# Changes to an antibody Fv against an Anaerococcus putative Se/S carrier protein-like domain-containing protein

Target, the putative Se/S carrier protein-like domain-containing protein of Anaerococcus (possibly a single domain): MKLVAGFDTTNDALLMENFCKNKKINGELIPVPEEFGAGCGLAFRFDDENFEKIKKILNDENISYKILKILDI

Starting Fv, numbered sequentially along its heavy (H:) and light (L:) chains, with target residues left unprefixed: VH: QVQLVQSGAEVKKPGASVKVSCKASGYTSTSYWINWVRQAPRQGLEWMGMISFEDGETRYAQKFKDRVTMTRDTSTSTVYMELSSLRSEDTAVYYCARLNVVTRNGYVIAYWGQGTLVTVSS VL: DIVMTQTPLSLSVTPGQPASISCRSSESFNQRPDLLPLYWYLHKPGQPPQLLIYLLSKRASGVPDRFSGSGSGTDFTLKISRVEAEDVGVYYCMQWVQGPPTFGGGTKVEIK

Computed backbone of the complex, before any changes:
């Protein structure tokens, strides 16, 4: 199970990737999984298993995303 | 194993409505969106909209938003697309699809229904 | 909505020869090519559309390596290095860089 972020735009997905690299949060951009409504064709999959830590970091830094889901991917 | 099975062909008069069904089977979760895409004889593929099977949220293409309604029935694992005020240019094969099934290896798979021909004629 | 314009409308190709299909977007896509959500589909009569390419250049499972996708900005290309009889059908590009997803008008490929 992995935490995955979906976005309204591909630019927001790229900003998430850059943010995570700067904060040393492991993850990668993936094709948007079908579990998300279509904002754009990219999503970001977090490799870190501590979902609550990741959510807190994202909220504290006001990083733009549309939705978070836990998926088996 | 994953299948999308659609209802049969229909013939309609202008001004009528059509409701096409799409039954999903072989799934392991309910967290998916079903897309509707049509192909008219002289036109390419057109995305019409999508519906979340989990909660029924819909997104419609602007061209169809005033005439299309998508619904789902969780008890039968079926989604429906209803198109109203039919015109001759609505004659098309209508497909339901799961367009972006992402595997654990990062590959993308698309699953499509067999298509439903809707013919609109006087 | 983003308009995708395909050329040519049709191709007639001798078996074994290459084919090239162009797709042009109404807006420039300025992101990295390895992450561009641009897709190619093949639609054969009597069958549902078949995914060939996703993320601009990645082949879907089971798709032969004679199919390749490339491009940048507004100009995108599907190449078939050696056309075979089974490649006959209508090819569509699709973008999902910006919702809603939109398809090109299609390119019919036939064998001479």
């Amino acid at each position: 199970m992995k935490l995955v972020a979906g976005f309204d735009t591909t630019n927001d997905a790229l900003l998430m990737e850059n943010f995570c690299k700067n904060k040393k949060i492991n993850g990668e951009l993936i094709p948007v999984p079908e579990e998300f409504g279509a904002g754009c064709g990219l999503a970001f999959r977090f490799d870190d298993e501590n979902f609550e830590k990741i959510k807190k970091i994202l909220n504290d830094e006001n990083i733009s995303y549309k939705i978070l889901k836990i998926l088996d991917i | 194993q994953v299948q999308l099975v659609q209802s049969g062909a229909e013939v309609k008069k202008p001004g009528a409505s059509v409701k096409v069904s799409c039954k999903a089977s072989g799934y392991t979760s309910t967290s998916y969106w079903i897309n509707w895409v049509r192909q008219a004889p002289r036109q390419g593929l057109e995305w019409m909209g999508m519906i979340s099977f989990e909660d029924g949220e819909t997104r419609y293409a602007q061209k169809f938003k005033d005439r299309v309604t998508m619904t789902r029935d969780t008890s039968t694992s079926t989604v429906y697309m209803e198109l109203s005020s039919l015109r001759s240019e609505d004659t098309a094969v209508y497909y339901c699809a799961r367009l972006n099934v992402v595997t654990r290896n990062g590959y993308v798979i698309a699953y499509w229904g067999q298509g439903t021909l809707v013919t609109v004629s006087s | 909505d983003i308009v995708m314009t395909q050329t040519p409308l049709s191709l007639s190709v001798t078996p074994g020869q290459p084919a090239s299909i162009s797709c042009r977007s109404s807006e420039s896509f300025n992101q990295r090519p390895d992450l561009l959500p641009l897709y190619w589909y093949l639609h054969k009569p009597g069958q549902p559309p078949q995914l060939l390419i996703y993320l601009l250049s990645k082949r879907a499972s089971g798709v032969p390596d004679r199919f390749s996708g490339s491009g940048s900005g507004t100009d995108f290309t599907l190449k078939i290095s050696r056309v075979e009889a089974e490649d006959v059908g209508v090819y569509y590009c699709m973008q999902w860089v910006q919702g809603p997803p939109t398809f090109g008008g299609g390119t019919k490929v036939e064998i001479k």

All structures and effects on binding reported here came from computation rather than experiment.

## 1. H:Arg104Lys + L:Pro37Leu

The H:Arg104Lys + L:Pro37Leu changes decreased predicted affinity, and the starting design remained the incumbent. In CDR-H3, lysine turned a marginal contact into packing against Asp72 and Ile73 and a salt bridge with Asp72. In CDR-L1, proline had rested against Thr10, Gly41 and Leu42, whereas leucine met Pro31 and Gly41. The added salt bridge apparently could not offset losses elsewhere.

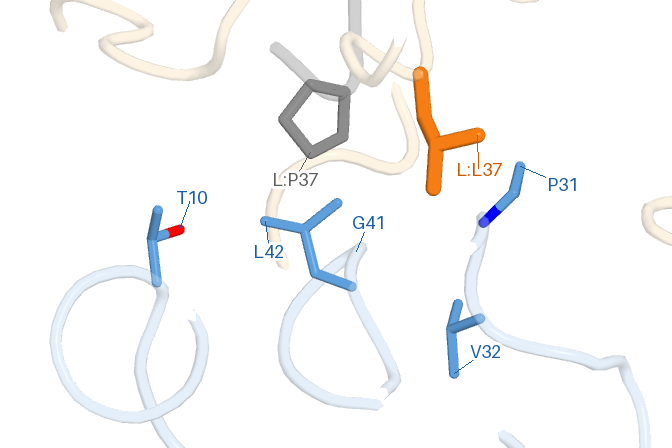
L:Pro37Leu, with the old side chain gray, the new one orange, and target Thr10, Pro31, Gly41 and Leu42 blue. Here and below, any dashes link polar atoms that lie close in one sampled model; the discussion ignores those that don't recur across predictions.

## 2. L:Arg32Ser + L:Pro37Leu

With L:Arg32Ser + L:Pro37Leu, binding was expected to be poorer. Serine in CDR-L1 gave up the arginine's salt bridge to helical Glu17, leucine again left Thr10 and Leu42, and the binding pose shifted. Either the missing charge or the loss of proline's compact, rigid ring could have been responsible.

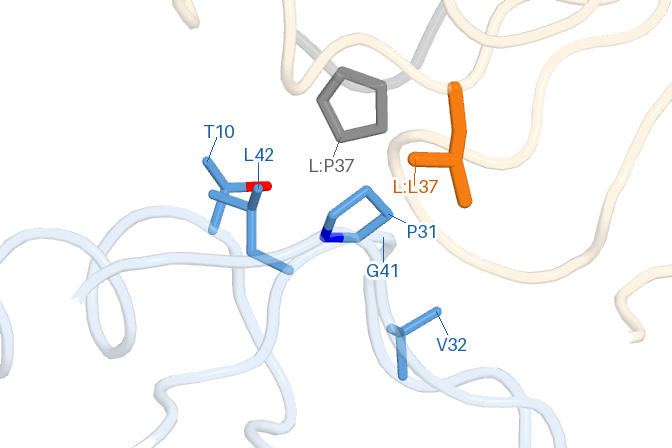
L:Pro37Leu beside target Thr10, Pro31, Val32, Gly41 and Leu42.

## 3. L:Leu36Ile + L:Trp96Arg

Modelled binding after L:Leu36Ile + L:Trp96Arg was on par with that of the incumbent, which was retained. Neither residue at L:36 in CDR-L1 made lasting target contact. In CDR-L3, arginine lost the tryptophan's packing against Val32, Cys40 and Gly41 but preserved the main-chain hydrogen bond to Gly41, which may partly explain the tolerance.

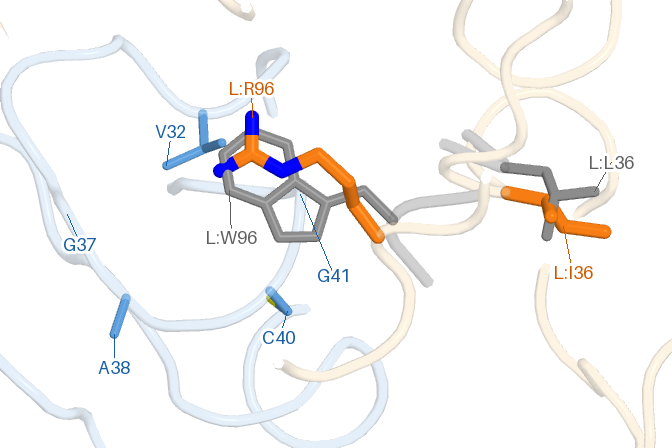
L:Leu36Ile + L:Trp96Arg with target Val32, Cys40 and Gly41.

## 4. H:Trp33Ile + L:Trp96Glu

The H:Trp33Ile + L:Trp96Glu changes lowered computed affinity. H:Trp33 in CDR-H1 had covered Glu35, Phe36 and Gly37 and hydrogen-bonded to the Glu35 backbone, while isoleucine reached only Glu34 and Gly37. L:Glu96 kept the Gly41 backbone bond without the ring's packing. Broad aromatic faces plausibly suited this glycine-rich target loop, whose backbone is little shielded by side chains.

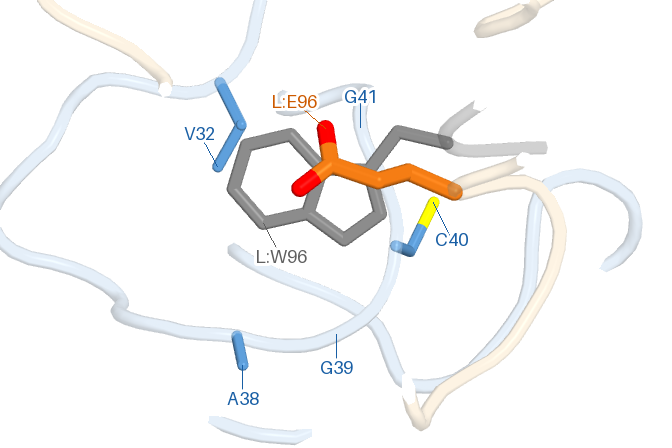
L:Trp96Glu with target Val32 and Ala38 to Gly41.

## 5. H:Trp33Leu + H:Arg104Asn

With H:Trp33Leu + H:Arg104Asn, binding was predicted to be poorer. Leucine engaged only Glu34, abandoning Glu35 through Gly37, while H:104 remained marginal to the interface. Loss of the indole, which offers both a flat surface and a hydrogen-bond donor, seemed the likelier cause, although it was not tested alone.

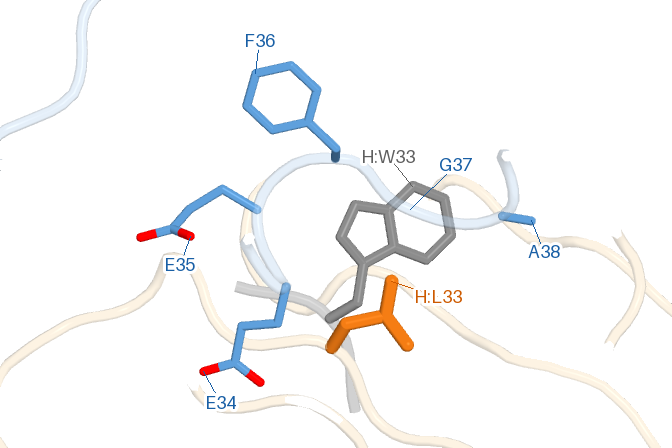
H:Trp33Leu with target Glu34 to Ala38.

## 6. L:Pro37Leu + L:Trp96Arg

Computed binding after L:Pro37Leu + L:Trp96Arg was worse than the incumbent's. Leucine again exchanged Thr10 and Leu42 for Pro31. Unlike in variant 3, arginine lost the Gly41 backbone bond and merely grazed the loop, suggesting that tolerance at L:96 depended on support from L:Pro37.

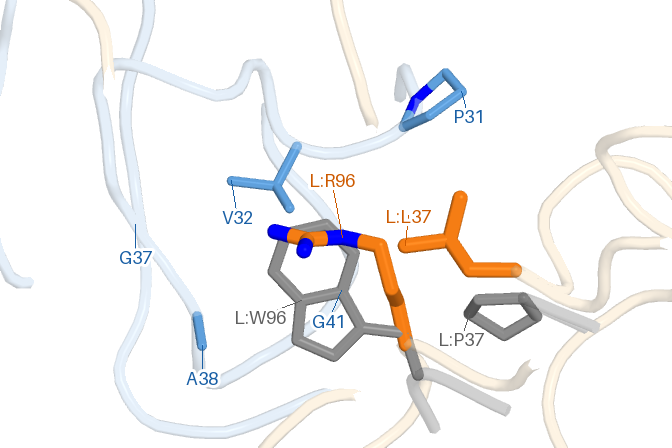
L:Pro37Leu + L:Trp96Arg near target Pro31, Gly37, Ala38 and Gly41, with the old binder superposed on the new pose.

## 7. L:Gln31Asn

The L:Gln31Asn change left predicted affinity essentially unaltered and was not adopted. The shorter CDR-L1 amide still hydrogen-bonded to Thr10 and moved its packing from Thr10 to helical Leu14, apparently an even exchange. The main-chain bond between H:Trp33 and Glu34 disappeared without evident cost.

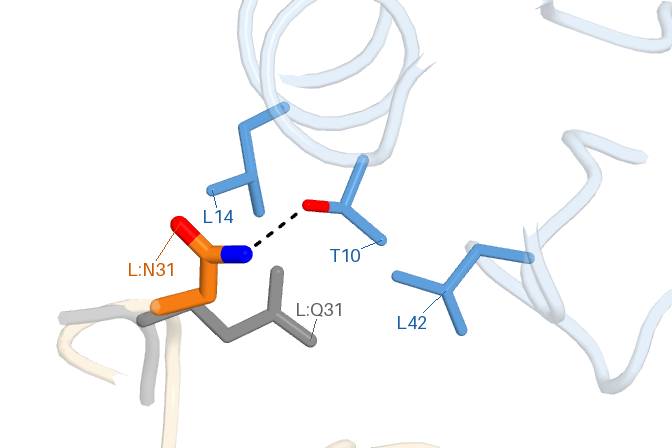
L:Gln31Asn with target Thr10, Leu14 and Leu42.

## 8. H:Ser31Lys + H:Asn100Gln

With H:Ser31Lys + H:Asn100Gln, binding was expected to be far better, and this variant became the incumbent. In CDR-H3, glutamine kept the hydrogen bond to the Val32 backbone, lost the main-chain bond to Glu34, and leaned on Pro31 instead of Val32. In CDR-H1, serine had packed against Glu35, whereas lysine only brushed Glu34 and Glu35.

Elsewhere, L:Val97 gained a backbone bond to Thr10, L:Trp96 reached Gly39 and L:Arg32 reached Leu14, although H:Val102, H:Val108 and L:Gln31 lost contacts. The longer amide may have reseated the interface, and lysine may have complemented the acidic loop, but their contributions were not separated.

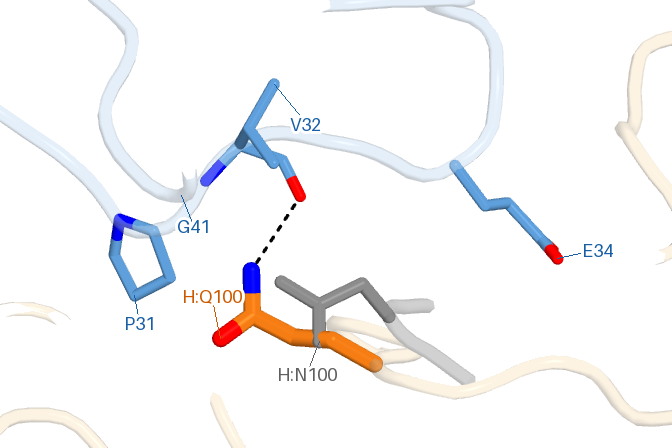
H:Asn100Gln with target Pro31, Val32, Glu34 and Gly41.

## 9. H:Ser29Phe + L:Pro101Leu

Predicted binding after H:Ser29Phe + L:Pro101Leu was better than the incumbent's, and both changes were carried forward. The CDR-H1 serine had made no persistent contact, whereas phenylalanine lay against Glu34 and Glu35, plausibly covering their aliphatic portions. L:101 in CDR-L3 had no stable target contact before or after, though an indirect effect on loop shape remained possible.

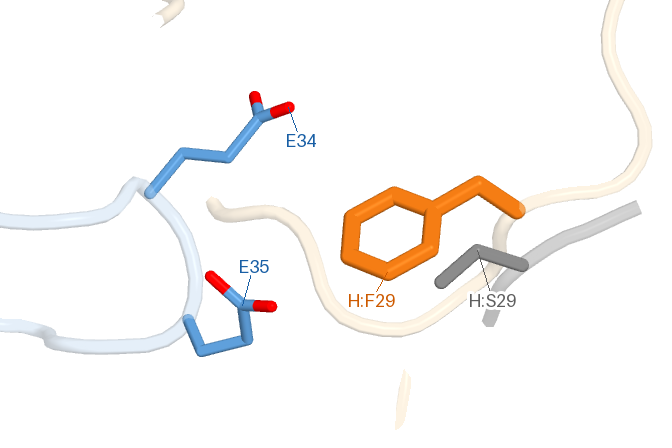
H:Ser29Phe with target Glu34 and Glu35.

## 10. L:Gly99Leu

The L:Gly99Leu change increased modelled affinity and joined the incumbent. This CDR-L3 residue retained its main-chain hydrogen bond to Gly39 and now also packed against it, while H:Arg59 in CDR-H2 gained a salt bridge with Asp8. The leucine probably helped by adding nonpolar contact around an existing backbone pairing.

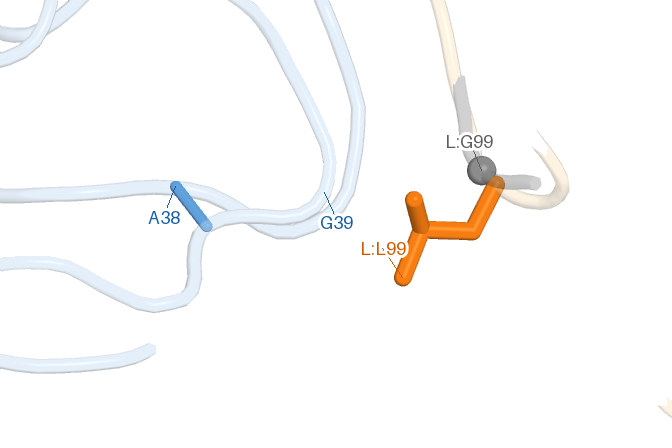
L:Gly99Leu with target Ala38 and Gly39.

## 11. L:Trp96Gly

With L:Trp96Gly, binding was predicted to be far poorer. The incumbent's tryptophan lay against Val32, Cys40 and Gly41 and hydrogen-bonded to the backbones of Ala38 and Gly41. Glycine made only glancing contact, and H:Gln100 lost its hold on Pro31 and Gly41. Given the earlier tolerance of arginine, a large side chain seemed to support this region even when it was not aromatic.

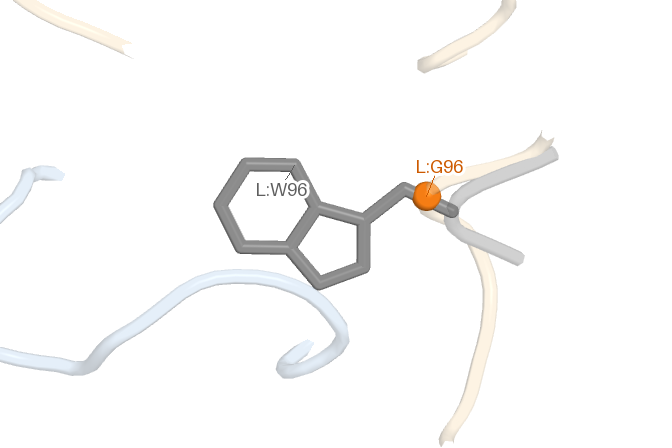
L:Trp96Gly, with the old binder superposed on the new pose and no target residue near enough to draw.

## 12. H:Val101Leu + L:Leu55Phe

Computed binding after H:Val101Leu + L:Leu55Phe was comparable to the incumbent's, and neither change was kept. H:101 in CDR-H3 still touched Glu34, and L:55 in CDR-L2 still covered the strand residues Pro31 and Leu42. The larger hydrophobic side chains found no new partners, which may explain the lack of benefit.

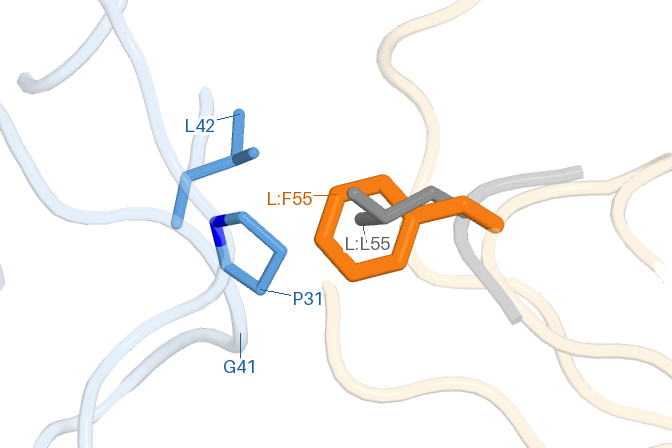
L:Leu55Phe with target Pro31, Gly41 and Leu42.

## 13. L:Trp96Ser + L:Val97Asn

The L:Trp96Ser + L:Val97Asn changes sharply decreased predicted affinity. In the incumbent, these CDR-L3 neighbours held the Ala38 to Gly41 loop and Thr10, respectively. The variant could not be placed reliably on the target, so its contacts offered no explanation, although the result resembled the earlier removal of bulk at L:96.

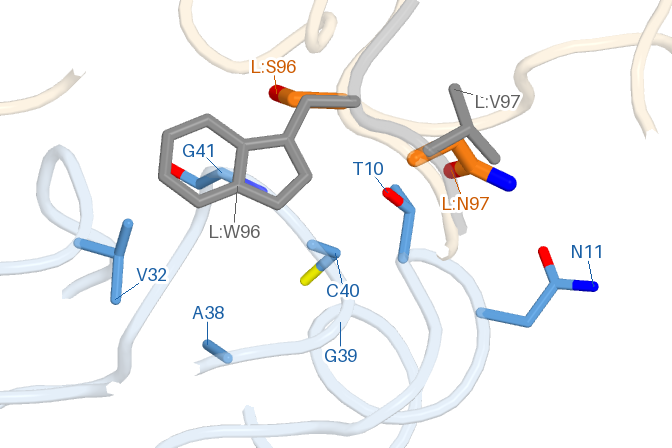
L:Trp96Ser + L:Val97Asn laid onto the earlier design's pose, with target Thr10, Val32 and Ala38 to Gly41.

## 14. H:Tyr32Lys + L:Trp96His

With H:Tyr32Lys + L:Trp96His, binding was expected to be poorer. Lysine in CDR-H1 kept the tyrosine's packing against Glu34 and added a salt bridge, while histidine preserved the tryptophan's contacts except with Val32. H:Glu54 gained a salt bridge to Lys69, but H:Phe29 left Glu34 and Glu35, and H:Arg59 lost Asp8. The new charge pairs apparently did not repay these losses, which could have stemmed from either change.

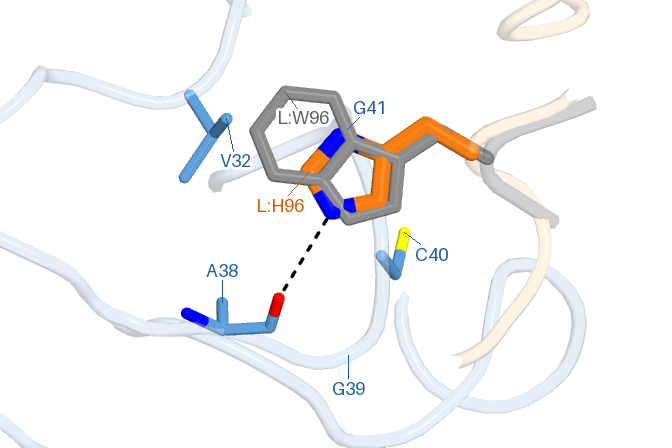
L:Trp96His with target Val32 and Ala38 to Gly41.

## 15. H:Arg98Asp + L:Tyr39Lys

Modelled binding after H:Arg98Asp + L:Tyr39Lys was far worse than the incumbent's. In CDR-H3, aspartate replaced a salt bridge to Glu34 with a nearby negative charge, and H:Tyr32 and H:Trp33 also lost contacts with Glu34. In CDR-L1, lysine gave up only a faint contact with Gly41. Repulsion from Glu34 was the simplest explanation, although the lysine may have contributed.

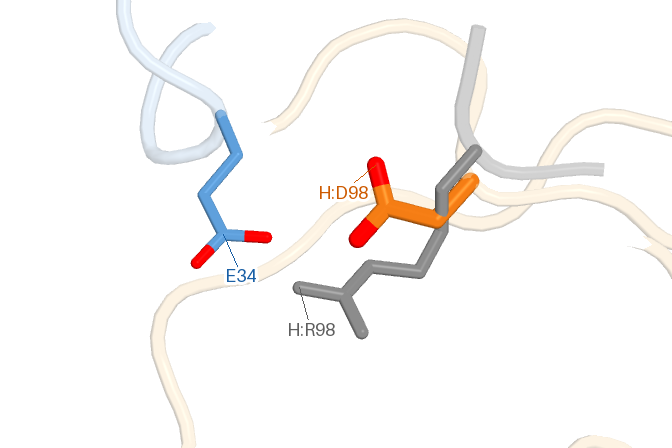
H:Arg98Asp with target Glu34.

## Final design and target preferences

The best design carried H:Ser29Phe + H:Ser31Lys + H:Asn100Gln + L:Gly99Leu + L:Pro101Leu. It had a confidently modelled interface and was predicted to bind far better than the starting Fv.

Final sequence: VH: QVQLVQSGAEVKKPGASVKVSCKASGYTFTKYWINWVRQAPRQGLEWMGMISFEDGETRYAQKFKDRVTMTRDTSTSTVYMELSSLRSEDTAVYYCARLQVVTRNGYVIAYWGQGTLVTVSS VL: DIVMTQTPLSLSVTPGQPASISCRSSESFNQRPDLLPLYWYLHKPGQPPQLLIYLLSKRASGVPDRFSGSGSGTDFTLKISRVEAEDVGVYYCMQWVQLPLTFGGGTKVEIK

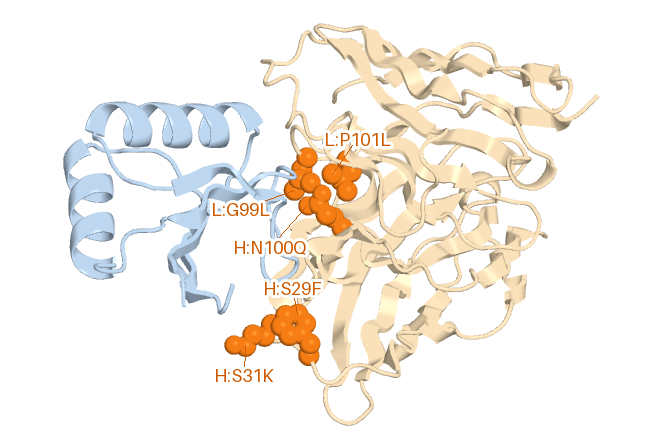
The final complex, with the target pale blue, the binder pale orange and side chains differing from the start as orange spheres.

The predictions favored a binder that gripped the target's Pro31 to Leu42 segment through packing and hydrogen bonds to its backbone. Tryptophans at H:33 and L:96 covered the glycine-rich loop, and leucine at L:99 added contact with Gly39 in the only improvement traced to a single change. Arginines at H:98, H:59 and L:32 matched Glu34, Asp8 and Glu17, respectively. L:Pro37 and L:Val97 fitted against Thr10, while either leucine or phenylalanine at L:55 covered Pro31 and Leu42. A longer amide at H:100 and an aromatic ring at H:29 were also favored, each alongside its partner change.

The predictions disfavored small residues at L:96 and variants containing aliphatic replacements at H:33, leucine at L:37 or an acid facing Glu34. They also argued against gaining salt bridges at the expense of established packing.